Side-chain swaps in a nanobody against a Nevskiales pyrophosphokinase

The target is 2-amino-4-hydroxy-6-hydroxymethyldihydropteridine pyrophosphokinase, an enzyme of folate biosynthesis, from Nevskiales. The site spans helices, strands and loops, and mixes acidic residues and arginines with aromatic and aliphatic side chains. The binder is a 119-residue nanobody (VHH).

Target sequence: MPLAYIGLGANLGQPAEQVLQAIAGLAACGQVLAQSPLYRTAPLGEPGQPDYCNAACLIDTALSPQQLMQGLLDLERAAGRVRDGRRWAARRLDLDLLHYQGISLDTPELQLPHPQIGRRNFVLVPLADVAPDLEIPGVGRVGDAARAIGRDGLRTW

Starting nanobody: QVQLVESGGGLVQPGGSLRLSCAASGSTYKIKEMGWYRQAPGEQRESVASMNDIGDAYYADSVKGRFTISRDNAKNTVALQMNSLKPEDTAVYYCHAIDSELNERTDYWGQGTQVTVSS

Structure prediction before any mutation:
């Protein structure tokens, strides 16, 4: 069965608990083969946003890339959002499909590998924990890229 | 990238109704919120209504009870039913969407559709 690489992030409520619950929920999408440590990440953009908890998972799945993406969306929706009336409030949980074994897609609807993998240490560093030898076009070997990008703004949770 | 296309604007008399529609295309799988802003000449753009992907809706006080937002997640569309229209509702209405992935949110905007309520 194909391997898939999932990025996780949350910054509202209890972010570490939300990420751990999401990892457990990935059992609906496949078998979790590995998970990274949890990382505390400084937020992008707006000052005053809480720190993120980020992690990565490696799963073994029978779902197609599109079915897996729908499964991730279903898990996000089940976790819900903080209801406070703010239109741009930080999301409770993001589950991002980073890469899918044997599949490269570059369509308006879906890009795999995710085009931002090589640009974010809170993506690369956890990904290297679960798949250091993975080769990603435009990124190279994930373990090497994670070392090169460094750990600014990133700490173990 | 996400593209947003609005339709349904036009000219109506006070007390009339219009239904705006907006369709999203492109990388739509991570759209978390869709909604509507409006801008009258010389005014700042203001939020009118929005709906997240689990059905929670927000309305500006000036439109509560008169406007209803609805969203079809499968079709990536959002609609605004505007009843009991007033001249003060005259504006360009913009479809708006937010996606969120990899710790980053992105805002998308349509080109706008004119709504004119003649006195």

All structures and binding effects here are computed, not measured. Numbering runs sequentially along each chain and follows no antibody scheme. Swaps are always in the nanobody, and each design is built on and compared with the best one so far, called the reference.

1. p.Asp53Gln changes a CDR2 aspartate that lies against target Arg77 and forms a salt bridge with it. The swap is predicted to be damaging, so the starting nanobody remains the reference. Glutamine still touches Arg77, but the salt bridge goes and the binder shifts, suggesting that the negative charge matters here.

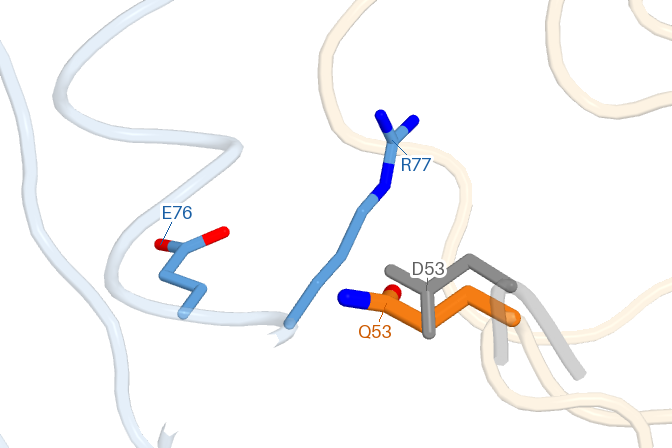
The p.Asp53Gln swap beside target Glu76 and Arg77, with the old side chain gray, the new one orange and target residues blue. Dashes in these pictures mark polar contacts in a single prediction; the discussion ignores those that don't recur across predictions.

2. p.Tyr29Ser/p.Asp53Val/p.Glu101Arg alters all three CDRs. Tyr29 rests on target Met69, Asp53 pairs with target Arg77, and Glu101 touches and hydrogen-bonds to target His114 while sitting near the like-charged target Asp96. The combination is predicted to be severely damaging and is dropped. No reliable binding arrangement emerges. Any relief of repulsion near Asp96 may be outweighed by lost contacts, but the swaps cannot be judged separately.

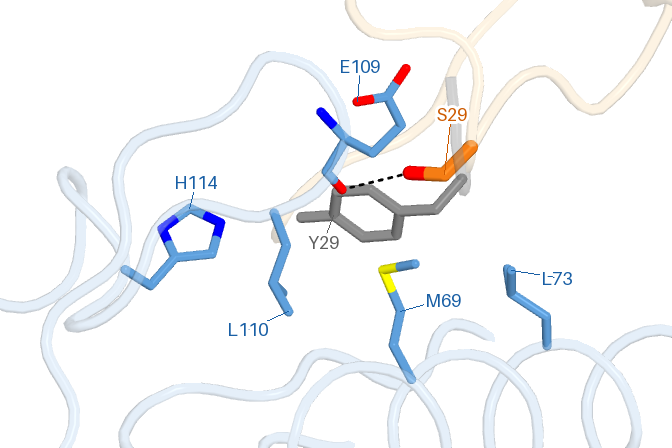
The p.Tyr29Ser swap with target Met69, Leu73 and Glu109.

3. In p.Tyr29Trp/p.Asp56Gly/p.His96Asn, the outgoing tyrosine contacts target Met69, Asp56 in CDR2 grazes target Arg83, and His96 in CDR3 has no lasting target partner. This design is predicted to be damaging and is set aside. Trp29 spreads over target Gln66, Met69, Gln70, Leu73 and Glu109, Gly56 brushes target Trp88, and Asn96 stays unengaged. Binder Lys32 gains a salt bridge to target Asp94, but binder Ser27 loses its backbone-to-backbone hydrogen bond with target Pro108. The broader contact may come at the cost of how CDR1 sits.

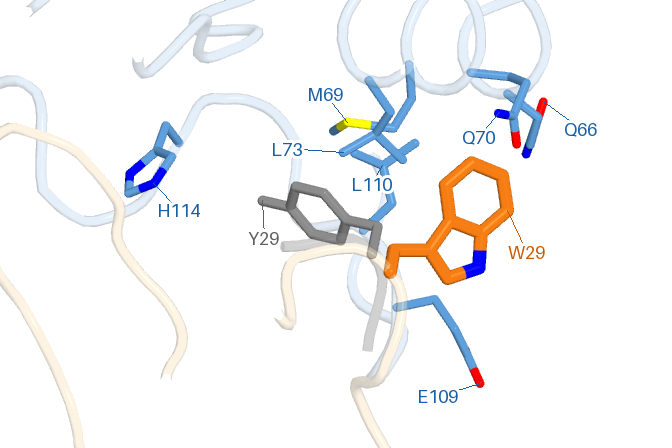
The p.Tyr29Trp swap with target Gln66, Met69, Gln70, Leu73 and Glu109.

4. p.Ser27Arg replaces a CDR1 serine whose backbone and side chain both hydrogen-bond to the backbone of target Pro108. It is predicted to be advantageous, and this design becomes the reference. Arg27 keeps the bond between backbones. Elsewhere, binder Asn73 settles against target Arg77, and binder Arg105 comes near the like-charged target Arg92. A small adjustment in seating may be responsible, though the contacts offer no clear explanation.

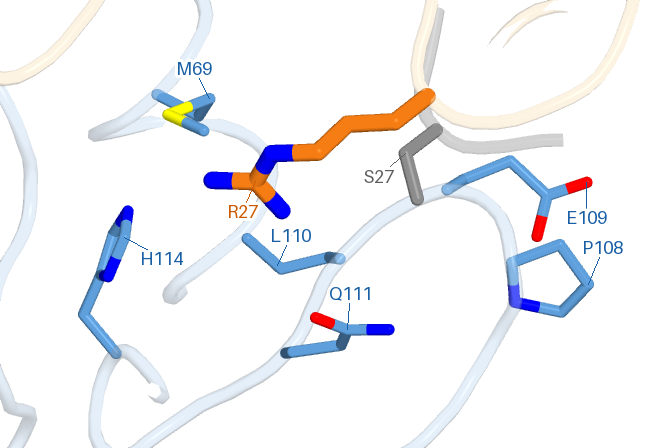
The p.Ser27Arg swap with target Pro108, Glu109 and Gln111.

5. p.Arg27Leu puts a branched hydrophobic residue where arginine makes the backbone bond to target Pro108. The effect is predicted to be strongly damaging, so Arg27 stays. Leucine leans on Pro108 without that bond, and binder Asn73 leaves target Arg77, although binder Lys32 gains a salt bridge to target Asp94. Nonpolar contact with the proline seems a poor substitute for backbone pairing.

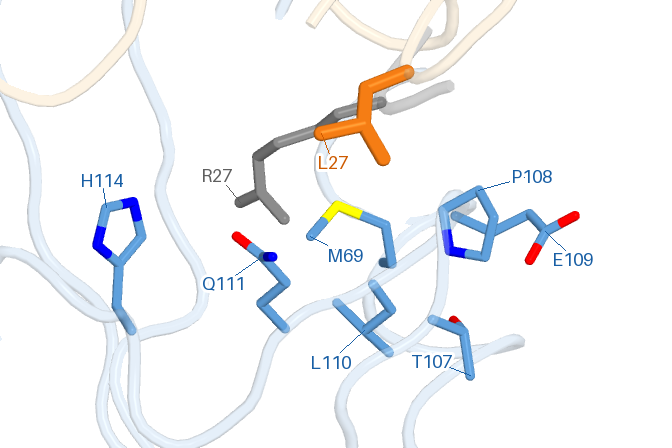
The p.Arg27Leu swap with target Thr107, Pro108, Glu109 and Gln111.

6. p.Tyr29Val/p.Glu33Phe/p.Asn103Val changes CDR1 and CDR3. In the reference, Tyr29 touches target Met69 and Glu33 only skims target Trp88. Asn103 lies against target Tyr52 and Phe122, hydrogen-bonding to target Asn54 and, through its backbone, to Tyr52. The design is predicted to be severely damaging and is discarded. The binder cannot be placed with confidence. Valine cannot supply asparagine's side-chain hydrogen bond, which may contribute, but no swap is isolated.

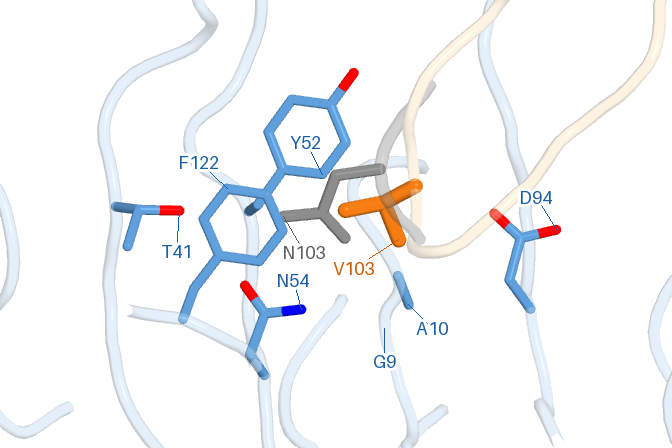
The p.Asn103Val swap with target Tyr52, Asn54 and Phe122.

7. p.Asp53Tyr/p.Tyr58Trp/p.Leu102Ser replaces the salt-bridge partner of target Arg77, a CDR2 tyrosine with no persistent target contact, and a CDR3 leucine. That leucine nestles among target Asp96, His114, Gln116 and Val123, while its backbone hydrogen-bonds to target Asp96 and Arg120. Together the swaps are predicted to be highly damaging, and the reference stands. There is no dependable model of the complex, plausibly because a charge pair and a well-fitted hydrophobic side chain go at once.

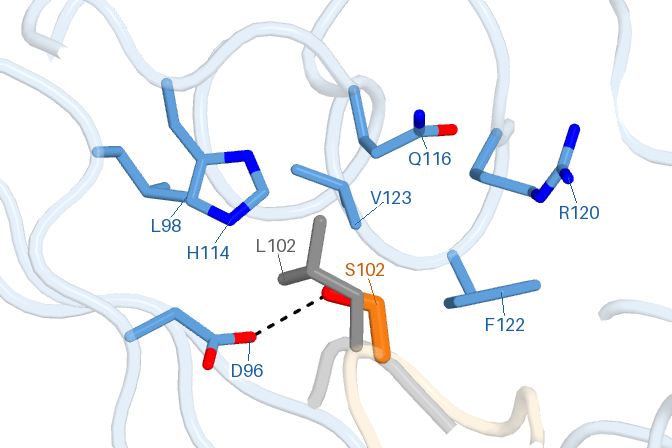
The p.Leu102Ser swap with target Asp96, His114, Gln116 and Val123.

8. p.Leu102Asp changes only that leucine, in its niche among target Asp96, His114, Gln116 and Val123. This alone is predicted to be severely damaging and is not kept. Again no trustworthy arrangement appears. Aspartate probably fails because it gives up hydrophobic contact and forces a negative charge next to target Asp96.

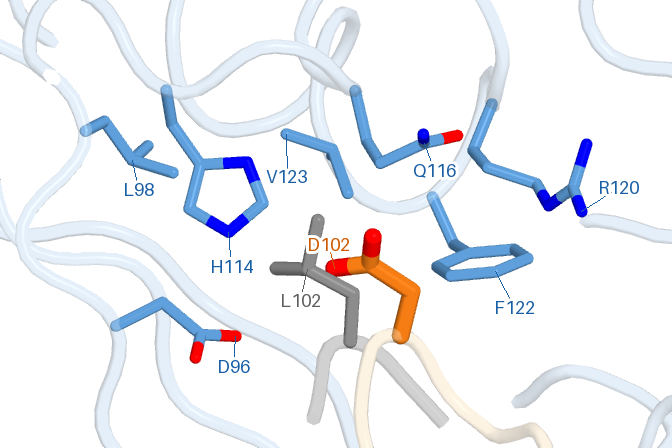
The p.Leu102Asp swap with target Asp96, Leu98, His114 and Val123.

9. p.Asn103Lys lengthens and charges the residue that contacts target Tyr52, Asn54 and Phe122. The swap is predicted to be strongly damaging, so asparagine remains. Lysine still meets both aromatic rings and reaches target Pro43 and Leu44, hydrogen-bonding to target Thr41 and the backbone of Ala42. However, the bonds to Asn54 and Tyr52 vanish. Binder Arg27 now touches target Gln111 but loses its Pro108 bond, while binder Ile54 and Asn73 part from target Arg81 and Arg77, respectively. Accommodating the longer side chain appears to unsettle distant parts of the interface.

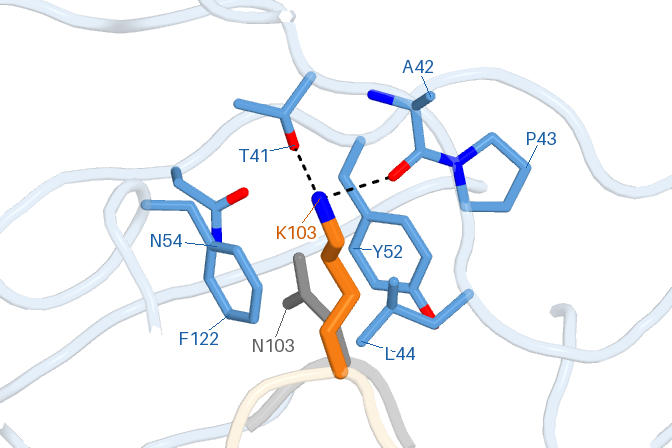
The p.Asn103Lys swap with target Thr41, Ala42, Tyr52, Asn54 and Phe122.

10. p.Arg27Asp reverses the charge of the residue whose backbone pairs with target Pro108. It is predicted to be highly damaging, leaving the reference unchanged. Aspartate makes only glancing contact with Pro108, and binder Asn73 loses target Arg77. Repulsion from nearby target Glu109 could contribute, but neutral leucine also fares badly, so the lost backbone bond is a likelier common cause.

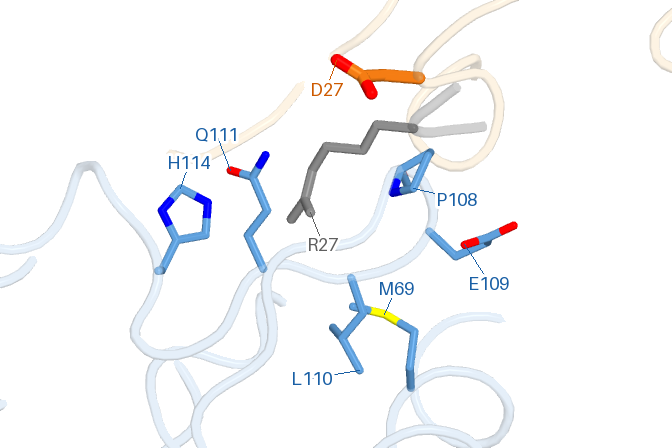
The p.Arg27Asp swap with target Pro108, Glu109 and Gln111.

11. p.Glu33Met/p.Ser100His/p.Asn103Leu replaces a glutamate that skims target Trp88, a CDR3 serine hydrogen-bonded to target Asp94, and the asparagine bonded to target Tyr52 and Asn54. The set is predicted to be strongly damaging and is dropped. Met33 finds no stable partner, while His100 hydrogen-bonds to target Tyr52, Arg92 and Asp94. Leu103 touches target Gly9, Tyr52, Asp94 and Phe122 and bonds to Asp94 through its backbone, but no longer to Tyr52 or Asn54. Binder Glu104 gains a salt bridge to target Arg119, and binder Leu102 loses its backbone bond to target Arg120. Disturbed hydrogen bonding along CDR3 may outweigh the additions.

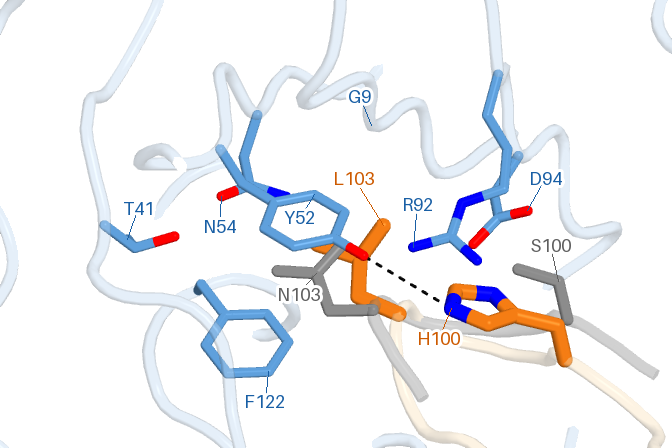
The p.Asn103Leu and p.Ser100His swaps with target Tyr52, Asn54, Arg92, Asp94 and Phe122.

12. p.Arg27Lys exchanges one positive side chain for another at the backbone contact with target Pro108. The swap is predicted to be damaging, though less so than leucine or aspartate, and arginine is retained. Lysine merely brushes target Pro108 and Gln111. The backbone bond is gone, as is the contact of binder Asn73 with target Arg77, while binder Lys32 pairs with target Asp94. Positive charge alone seems insufficient to hold this loop in place.

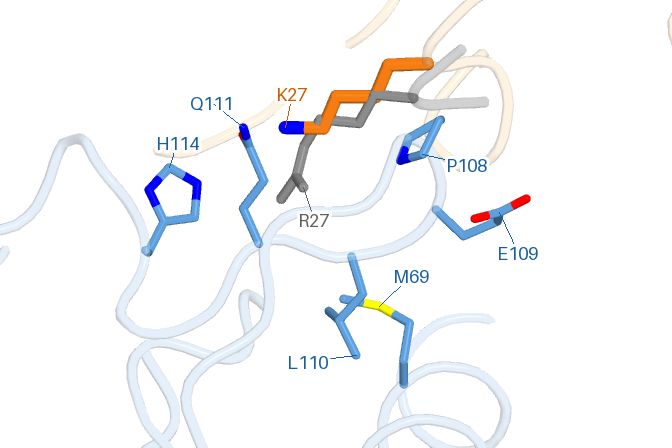
The p.Arg27Lys swap with target Pro108, Glu109 and Gln111.

13. p.Arg27Asp/p.Asn52Leu/p.Leu102Asp alters the partner of target Pro108, a CDR2 asparagine resting on target Trp88, and the leucine beside target Asp96 and Val123. The result is predicted to be severely damaging and is not carried forward. No convincing complex forms in the model. Each aspartate swap is very unfavorable alone, so little can be inferred about Leu52.

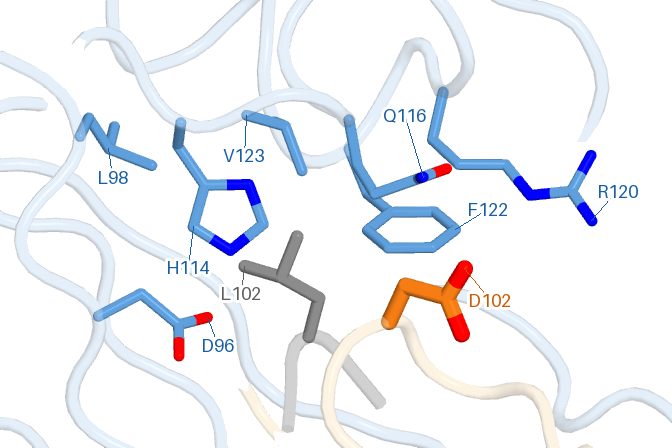
The p.Leu102Asp swap with target Asp96, His114, Arg120 and Val123.

14. p.Ser100His, on its own, replaces the serine that hydrogen-bonds to target Asp94. This is predicted to be advantageous, giving a new reference with both Arg27 and His100. Histidine keeps a bond to Asp94 and both lies against and hydrogen-bonds to target Tyr52 and Arg92. Binder Arg105 also no longer sits close to the like-charged Arg92. The larger polar ring probably bridges residues that serine cannot reach, which suggests that the loss in design 11 comes from its companion swaps or from their combination with it.

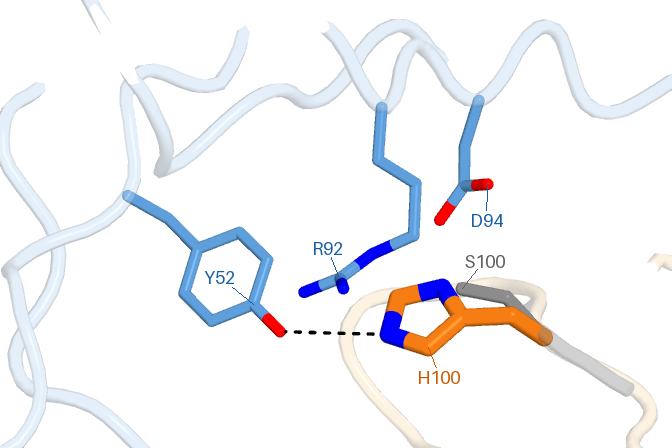
The p.Ser100His swap with target Tyr52, Arg92 and Asp94.

15. p.Thr28Val/p.Tyr29Leu/p.Asp99Phe changes Tyr29, which in this reference touches target Met69 and Leu73, along with Thr28 in CDR1 and Asp99 in CDR3, neither of which steadily engages the target. The design is predicted to be advantageous, and all three swaps are kept. Leu29 contacts target Met69, Leu73 and Glu109, and binder Lys30 now also reaches Met69. Val28 and Phe99 remain without regular target partners. Leucine may fit the hydrophobic helix surface better, but the other swaps could act through loop shape, so the credit cannot be assigned.

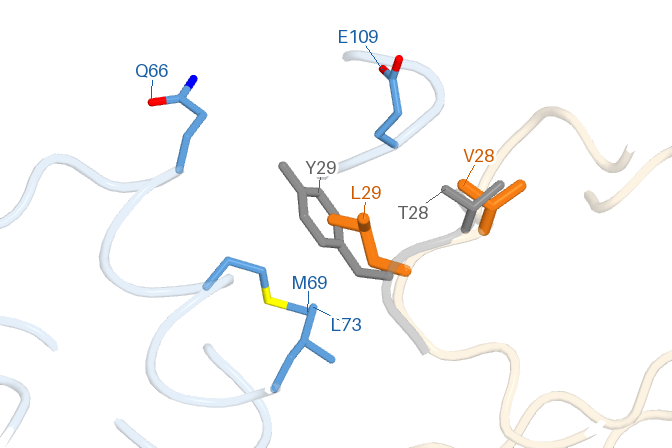
The p.Tyr29Leu and p.Thr28Val swaps with target Gln66, Met69, Leu73 and Glu109.

The best design overall is design 15, which carries p.Ser27Arg/p.Thr28Val/p.Tyr29Leu/p.Asp99Phe/p.Ser100His. Relative to the start, this set is predicted to be strongly advantageous, and its interface is modelled with confidence.

Final nanobody: QVQLVESGGGLVQPGGSLRLSCAASGRVLKIKEMGWYRQAPGEQRESVASMNDIGDAYYADSVKGRFTISRDNAKNTVALQMNSLKPEDTAVYYCHAIFHELNERTDYWGQGTQVTVSS

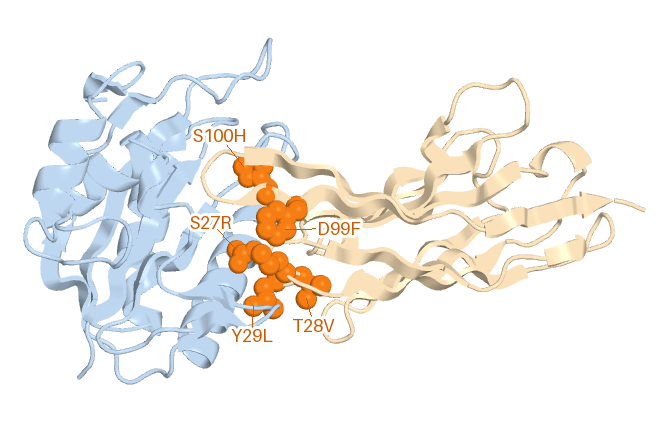
The whole final complex, with the target pale blue, the binder pale orange and side chains that differ from the start as orange spheres.

Against this target, the predictions favor a CDR3 that combines hydrophobic fit with specific hydrogen bonds. They prefer histidine at binder position 100, spanning target Tyr52, Arg92 and Asp94, leucine at 102 beside target His114 and Val123, and a compact polar asparagine at 103 for target Asn54. Binder Glu101 bonds to target His114 and Glu104 pairs with target Arg120, though neither is tested alone.

In CDR1, they favor arginine at 27, which keeps the backbone bond to target Pro108 and in the final model also hydrogen-bonds to target Gln111. Leucine at 29, in the company of Val28 and Phe99, suits target Met69 and Leu73. The unchanged binder Lys30 and Lys32 pair with target Glu76. In CDR2, an acidic residue at 53 is preferred opposite target Arg77.

The predictions argue against an acid at 102, lysine at 103, neutralizing 53, and swaps at 27 that lose the backbone pairing. Hydrophobic residues at 103 also look unfavorable, although they appear only in combinations. Extra contacts tend not to improve predicted binding when they cost existing backbone hydrogen bonds.